The target is the copper chaperone PCu(A)C from Gemmatimonadota.

Target sequence: MAFLLAVAALPLGAQAPAVTAVTAVTARDAFTFETPAGRKVTAVFAILENRGPAPRAVVGGATAVADTLELHEMKRGGGMMQMSPVPSIDIPAGGAVALRPGGLHLMLFGVRQPLVAGDTITVTLTLDDGTRLPIAAEVRKRQGMMR

Starting nanobody, numbered sequentially along the chain: EVQLVESGGGLVQPGGSLRLSCAASGRISDFNVMAWYRQAPGKGRELVAGISFFDFTGYADSVKGRFTISRDNAKNTLYLQMNSLRPEDTAVYYCAAISGDNYPFDVSKPSSLDYWGQGTLVTVSS

A model of the two together, with the target as the first chain:
Amino acid sequence: MAFLLAVAALPLGAQAPAVTAVTAVTARDAFTFETPAGRKVTAVFAILENRGPAPRAVVGGATAVADTLELHEMKRGGGMMQMSPVPSIDIPAGGAVALRPGGLHLMLFGVRQPLVAGDTITVTLTLDDGTRLPIAAEVRKRQGMMR
Amino acid sequence: EVQLVESGGGLVQPGGSLRLSCAASGRISDFNVMAWYRQAPGKGRELVAGISFFDFTGYADSVKGRFTISRDNAKNTLYLQMNSLRPEDTAVYYCAAISGDNYPFDVSKPSSLDYWGQGTLVTVSS
């Protein structure tokens, strides 16, 4: 009585409704900086664009190259330099948000091996509607010592 | 064991300029933040300027437009260019840093800094 049968009906009927094939949110100009041996923390920058009619938000993410990814903001003002986590990053409907060193960015903690300039790493963001956005980030050399 | 050593302080007339240097024994590219603080006589230690690992800079409102923080990773040195100096800029200036492992941080709180120099005196005589 191998081919029962039966079972085939259950799995298909229970699929999640929100597994979308097409996301209106995309990323461009994504990069990170190379890390020397021993440094376990870095950041990822990009421009996130939302072509859709509804606002979206990044609510988390992960990468194979680090233990955790957090959403962070660097602020200036009365406090000078304050870096702290944020619960989400909003992407306006029909608009964009820049992730940059002086503002919102993705922090990677527990980087498992040195990131080498010229390589590409993948970071996968999770949006508020459950969709996943893979980002290919170029590893760049740090500037500031050559000029 | 990280050591920070400031130099370049001295006596200067109002409106004058000075450049402070901070030499480090460890690689300054390994710090999350380097910063300049100052302490005037009888006052608490206050933040003057900071520079992050990503070269993002921030300044106290009282020095914005007059002071410029910079660093040279190859020379392992942090700088503070001070222009248009005023008598209220008179203080001992300290170089400080936050370890690369230390997150989150808030440079407005001196307790957030892991390493400190011994200070260099700047006197702006009126």

Every structure and verdict here comes from a computed model of the interface, not from measurement.

## Mutant 1: F54D, T57I

In the binder's CDR2, Phe54 rests against target Phe33, Ala43 and Phe45, while Thr57 grazes target Arg76. With F54D and T57I in place, predicted affinity worsens, so the starting design remains the running best. No reliable pose emerges, but a carboxylate would probably be a poor substitute for a ring on such a greasy patch.

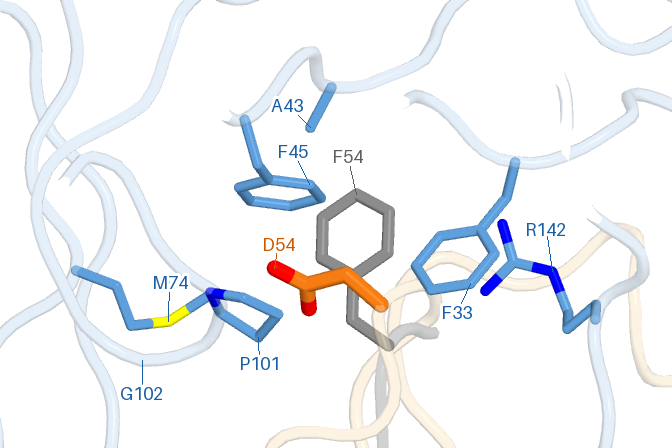
F54D near target Phe33, Ala43 and Phe45, with the old side chain gray, the new one orange and target residues blue. In every panel, a dashed line is a polar contact in that particular model; the text goes by what most predictions agree on, which may be fewer bonds.

## Mutant 2: F31Q, S108Y

Binder Phe31, in CDR1, only brushes target Arg39, and Ser108, in CDR3, has no regular partner. F31Q with S108Y impairs predicted binding and is dropped. The mutant cannot be placed with confidence, and such sparse original contacts do not explain the loss.

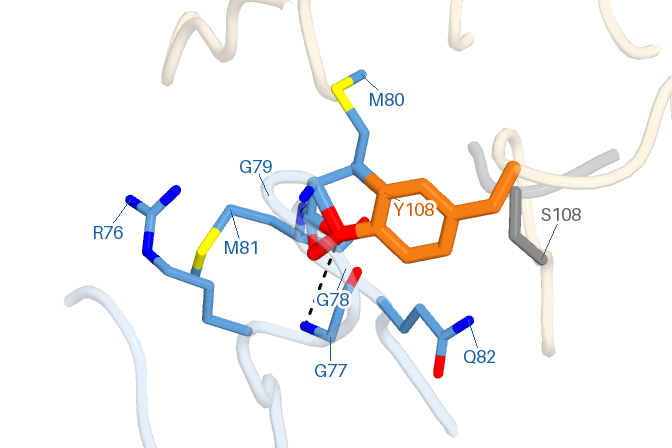
S108Y beside the target stretch from Arg76 to Gln82.

## Mutant 3: F56W, G100Y, V107Y

Binder Phe56 sits among target Met74, Arg76, Met81 and Gly102. In CDR3, Gly100 skims target Arg39 and Val41, and Val107 lies against target Met81, their backbones hydrogen-bonded. With F56W, G100Y and V107Y, the binder is expected to bind less tightly, and none is kept. The pose is uncertain. All three add bulk, so crowding is plausible, though no single mutation can be blamed.

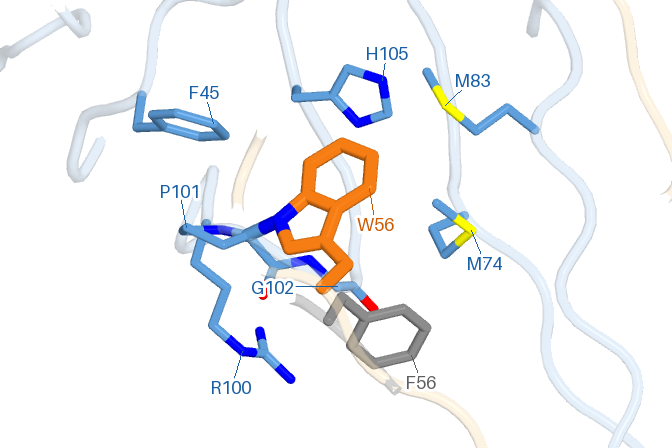
F56W among target Met74, Pro101, Gly102 and His105.

## Mutant 4: I51P, D55S

Both CDR2 residues are peripheral, Ile51 just reaching target Met81 and Asp55 just reaching target Gln143 and Gly144. For predicted binding, I51P with D55S is detrimental, and the starting design stays. There is no trustworthy pose, but proline removes a backbone NH and restricts the chain, which could distort the base of CDR2.

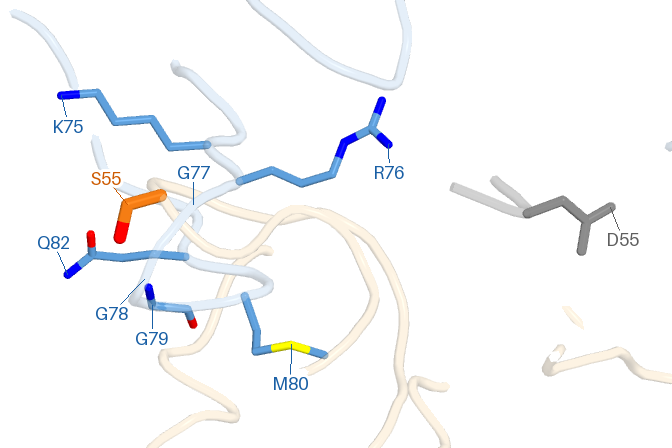
D55S, laid onto the earlier design's pose, with target Lys75 through Met80 and Gln82.

## Mutant 5: D55E, F105Q

Binder Asp55 again has only glancing contacts, whereas Phe105, in CDR3, leans on target Met83 and hydrogen-bonds to it backbone to backbone. After D55E and F105Q, predicted affinity falls, and both are discarded. The model settles on no convincing pose. Glutamine could in principle keep the backbone bond, so I suspect the loss of a ring against methionine.

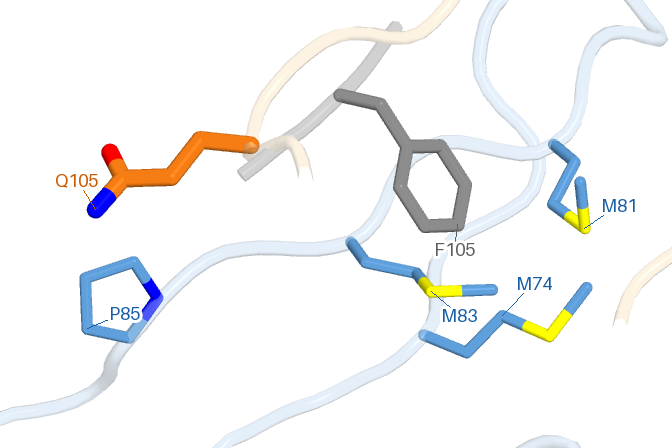
F105Q with target Met74, Met81, Met83 and Pro85.

## Mutant 6: I51Y, F54W

Binder Ile51 grazes target Met81, and binder Phe54 covers the target's Phe33, Ala43 and Phe45. I51Y with F54W hardly moves predicted binding, so the running best stands.

Trp54 keeps those partners and adds target Met74, Met83 and Met107. Binder Tyr51 merely brushes target Met81 and Gly144, while binder Ser52 settles against Met81. The patch seems to tolerate a larger aromatic, although the extra contact brings this pair no clear gain.

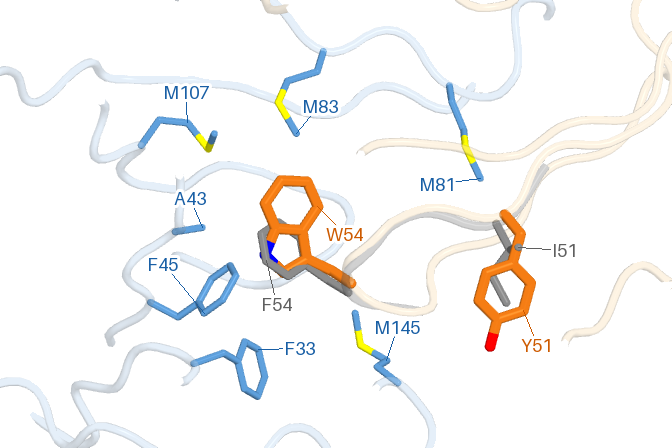
F54W and I51Y with target Phe33, Phe45, Met81, Met83 and Met107.

## Mutant 7: F105N, V107L

Binder Phe105 and Val107 hold target Met83 and Met81 respectively, through both packing and backbone hydrogen bonds. With F105N and V107L, binding is expected to be weaker, and neither is retained. No dependable pose results. Asparagine gives up the ring, and leucine favors an extended backbone less than valine does, so either might loosen the pairing with this target strand.

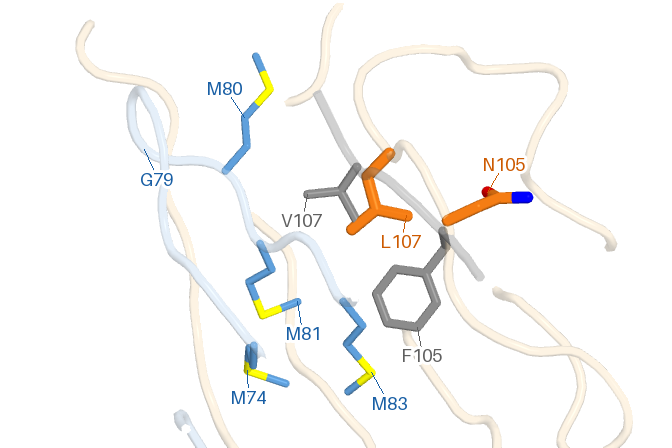
F105N and V107L near target Met74, Met81 and Met83.

## Mutant 8: G58D, Y103R

Gly58, in CDR2, lightly touches target Arg76 and Met81. Tyr103, in CDR3, lies across target Val41, Met83, Met107 and Phe109. For predicted binding, G58D with Y103R is beneficial, and this becomes the running best.

Asp58 hydrogen-bonds to the backbone of target Gly77 and Met80 and nestles against Gly77 and Met81, whereas Arg103 only grazes target Met83. Binder Arg27 gains a hydrogen bond to the backbone of target Ala37, and framework Leu47 moves from target Met80 to Gly79. A carboxylate suits the exposed amides of a glycine-rich turn, making Asp58 the likelier contributor, though it is not tested alone.

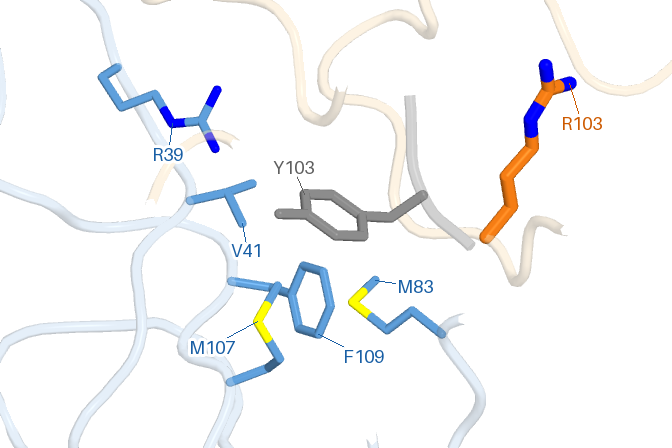
Y103R with target Val41, Met83, Met107 and Phe109.

## Mutant 9: T57I, D58Y

Binder Thr57 skims target Arg76, and its neighbor Asp58 now grips the target's glycine-rich turn. Given T57I and D58Y, predicted affinity worsens, so mutant 8 stays. The placement is unreliable, but a bulky tyrosine probably cannot reproduce aspartate's hydrogen bonds. T57I, also present in mutant 1, may share the blame.

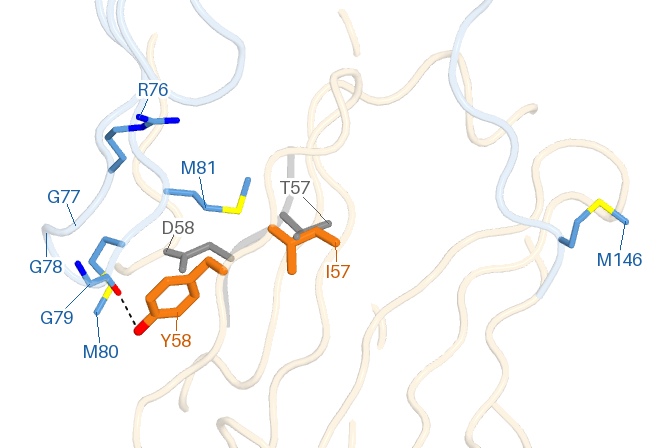
D58Y and T57I beside target Arg76 through Met81 and Met146.

## Mutant 10: F54I, D58N, R103Y

In the running best, binder Phe54 contacts target Thr42, Ala43, Phe45 and Met107, binder Asp58 holds the turn, and binder Arg103 brushes target Met83. Together, F54I, D58N and R103Y severely impair predicted binding and are dropped. No credible pose is found. Since Tyr103 was compatible with the starting interface, suspicion falls on losing the ring at 54 and the charge at 58.

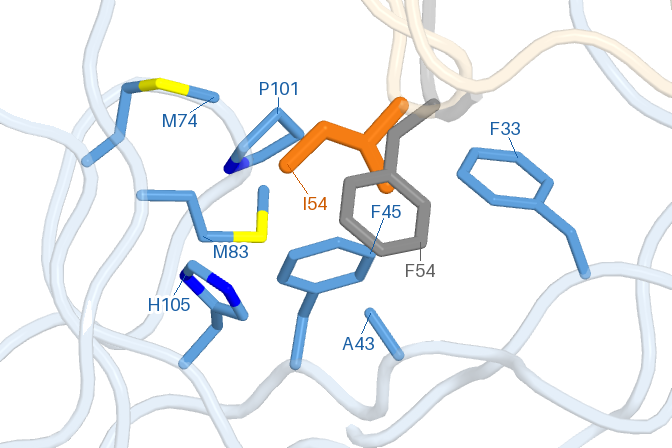
F54I among target Phe33, Ala43, Phe45 and His105.

## Mutant 11: S52I, P104R

Ser52, in CDR2, just reaches target Met74 and Met81, and Pro104, in CDR3, grazes target Met83 and Pro85. With S52I and P104R, the binder is expected to bind more tightly, and both join the running best.

Ile52 presses against target Met74, and Arg104 lies along target Ser84 and Pro85. Binder Arg103 now meets target Glu70 in a salt bridge, and binder Asp58 adds a hydrogen bond to the backbone of target Gly79. In CDR1, Asp30 and Asn32 lose their bonds to target Arg39, and Arg27 trades its bond to target Ala37 for contact with Gly38. Better nonpolar packing and the new charge pair plausibly outweigh those losses.

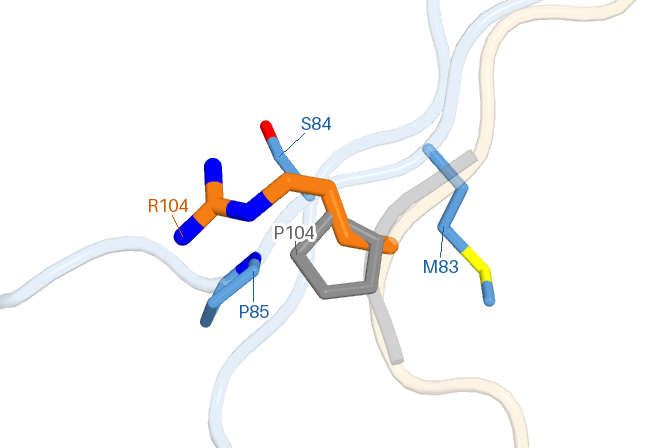
P104R next to target Met83, Ser84 and Pro85.

## Mutant 12: F54D, D58N, R103Y

Binder Phe54 now only brushes target Arg142, and binder Asp58 bonds to the backbone of target Gly77, Gly79 and Met80. Binder Arg103 pairs with target Glu70 and rests on His72 and Phe109. For predicted binding, the combination of F54D, D58N and R103Y is strongly detrimental, leaving mutant 11 in place. The pose is too doubtful to read, but tyrosine cannot make the salt bridge, and neutral asparagine may hold the turn less well.

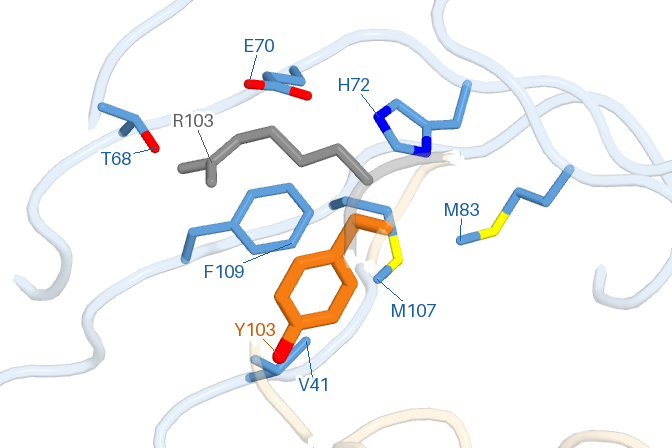
R103Y, laid onto the earlier design's pose, with target Glu70, His72 and Phe109.

## Mutant 13: I28M, F54Q, D58Q

On the binder, Ile28 has no consistent partner, Phe54 skims target Arg142, and Asp58 anchors the turn. After I28M, F54Q and D58Q, predicted affinity declines, and none carries forward.

The binder shifts. Its Met28 stays unengaged, and Gln54 grazes target Arg39 and Arg142. Gln58 keeps the hydrogen bond to target Gly79 but loses those to Gly77 and Met80. Binder Phe53 picks up target Met83, while binder Leu47 and Phe56 let go of target Gly79 and Arg76 respectively. A longer, neutral side chain at 58 seems to fit the turn less well.

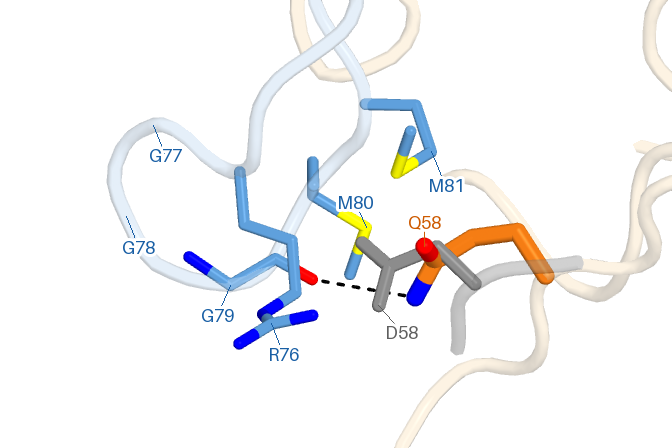
D58Q at the target stretch from Arg76 to Met81.

## Mutant 14: M34V, D106Q

Met34, in CDR1, makes no lasting target contact, while Asp106, in CDR3, hydrogen-bonds to target Gln82. M34V with D106Q weakens predicted binding and is set aside.

Gln106 still touches Gln82 but without the hydrogen bond, and the pose moves. Target Arg76 gains a salt bridge to binder Asp58, yet loses binder Phe56 and ends up near the like-charged binder Lys64. The missing bond and that repulsion could explain the result, as could altered packing within the nanobody around Val34.

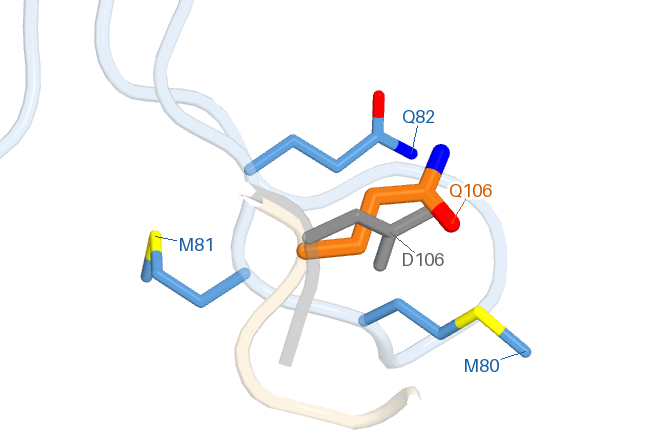
D106Q with target Met80, Met81 and Gln82.

## Mutant 15: I52N, F105S

Binder Ile52 rests on target Met74, and binder Phe105 covers target Met74, Gln82 and Met83. With I52N and F105S, the binder is expected to bind less tightly, so the running best is unchanged.

Asn52 only brushes target Met74 and Met81. Ser105 touches target Met83 and bonds to its backbone but no longer reaches Met74. The pose shifts, giving binder Phe54 contact with Met83 while costing binder Asp58 its bond to target Gly77. Small polar residues probably cover these methionines poorly.

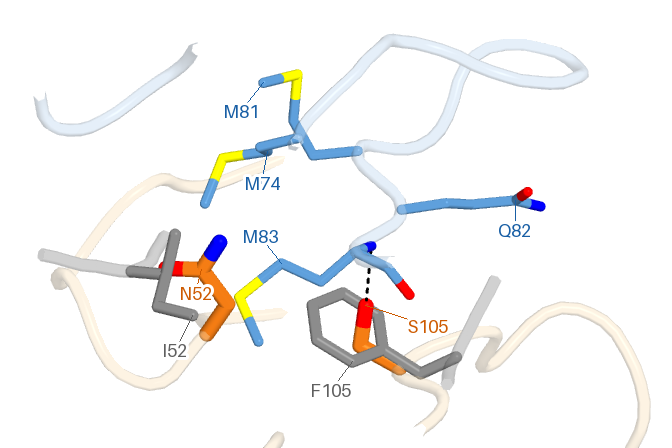
F105S and I52N with target Met74, Met81, Gln82 and Met83.

## Mutant 16: I28E, D30E

Neither Ile28 nor Asp30, both in CDR1, steadily engages the target in the running best. For predicted binding, I28E with D30E is about neutral, and the pair is not kept.

Glu28 remains free, while Glu30 forms a salt bridge with target Arg39. Meanwhile binder Asp58 loses its bonds to target Gly77 and Gly79, so gains at one site may be cancelled at another.

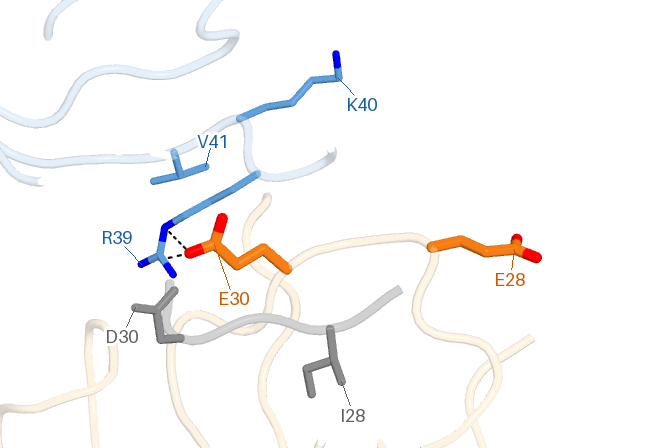
D30E and I28E, with the old binder laid onto the new pose, near target Arg39, Lys40 and Val41.

## Mutant 17: N32D, D55G, G100S

Binder Asn32 and Asp55 currently lack stable partners, and binder Gly100 just reaches target Val41. With N32D, D55G and G100S, predicted affinity improves greatly, and this becomes the running best.

Asp32 forms a salt bridge with target Arg39, and Ser100 grazes target Arg39 and Val41. Gly55 only skims target Met146 and Arg147, but binder Ile51 now lies against both. Binder Phe54 gains target His105, although binder Asp58 gives up its bond to target Gly79. The charge pair probably helps, and glycine may make room for the target's C-terminal tail in a way that serine and glutamate would not. The three contributions cannot be separated.

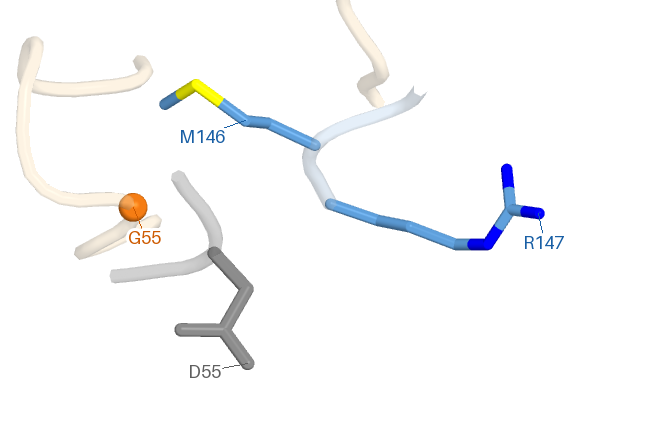
D55G beside target Met146 and Arg147.

## Mutant 18: D32I, F53E

Binder Asp32 pairs with target Arg39, and Phe53, in CDR2, sits against target Arg39, Thr42, Ala43 and Met107. D32I with F53E impairs predicted binding, and neither is adopted.

Ile32 touches target Met83, and Glu53 forms salt bridges with target Arg39 and Arg142 but abandons the ring's other partners. Binder Phe54 loses target Pro101 and His105, and binder Ile51 loses target Arg147. The new charge pairs apparently do not repay the lost packing and the original salt bridge.

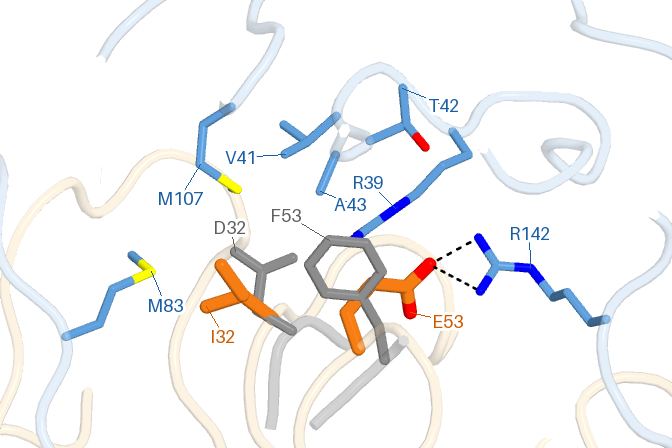
F53E and D32I with target Arg39, Met83, Met107 and Arg142.

## The resulting design

The overall best is mutant 17, which carries N32D, S52I, D55G, G58D, G100S, Y103R and P104R. It is predicted to bind far better than the starting nanobody, with a confidently modelled interface.

Final sequence: EVQLVESGGGLVQPGGSLRLSCAASGRISDFDVMAWYRQAPGKGRELVAGIIFFGFTDYADSVKGRFTISRDNAKNTLYLQMNSLRPEDTAVYYCAAISSDNRRFDVSKPSSLDYWGQGTLVTVSS

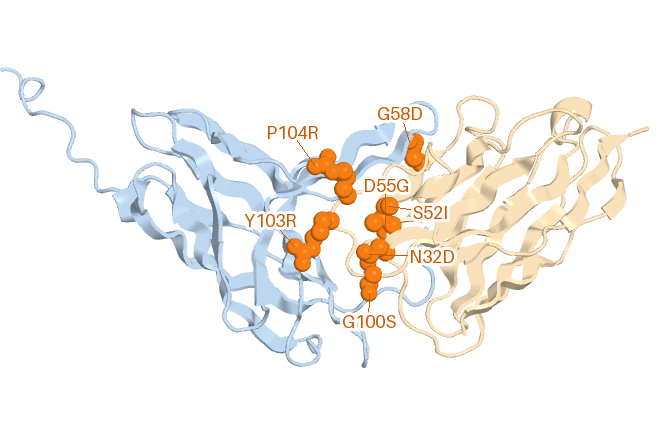
The whole final complex, with the target pale blue, the binder pale orange and side chains that differ from the start as orange spheres.

## What this target wants

Because mutations always came in groups, preferences at single positions are inferences. The predictions favor a hydrophobic CDR2: Ile52 and Phe56 against target Met74 and Met81, Phe53 against target Ala43 and Met107, and an aromatic at 54 over target Phe33 and Phe45. In CDR3, they favor Phe105 and Val107 pairing backbones with target Met83 and Met81, with Asp106 bonding to target Gln82.

Around that core, they favor well-placed charges on the binder: Asp58 at the target's glycine-rich turn, Asp32 opposite target Arg39, and Arg103 opposite target Glu70. Binder Arg104 adds packing along target Ser84 and Pro85, and glycine at 55 may let the target's tail settle against binder Ile51.

The predictions argue against polar replacements at binder positions 52, 53, 54 and 105, against exchanging aspartate at 58 or 106 for a neutral residue, and more tentatively against proline at 51 or enlarging 56, 100 and 107 together. An added contact or salt bridge is not enough in these models if the rest of the interface loosens to accommodate it.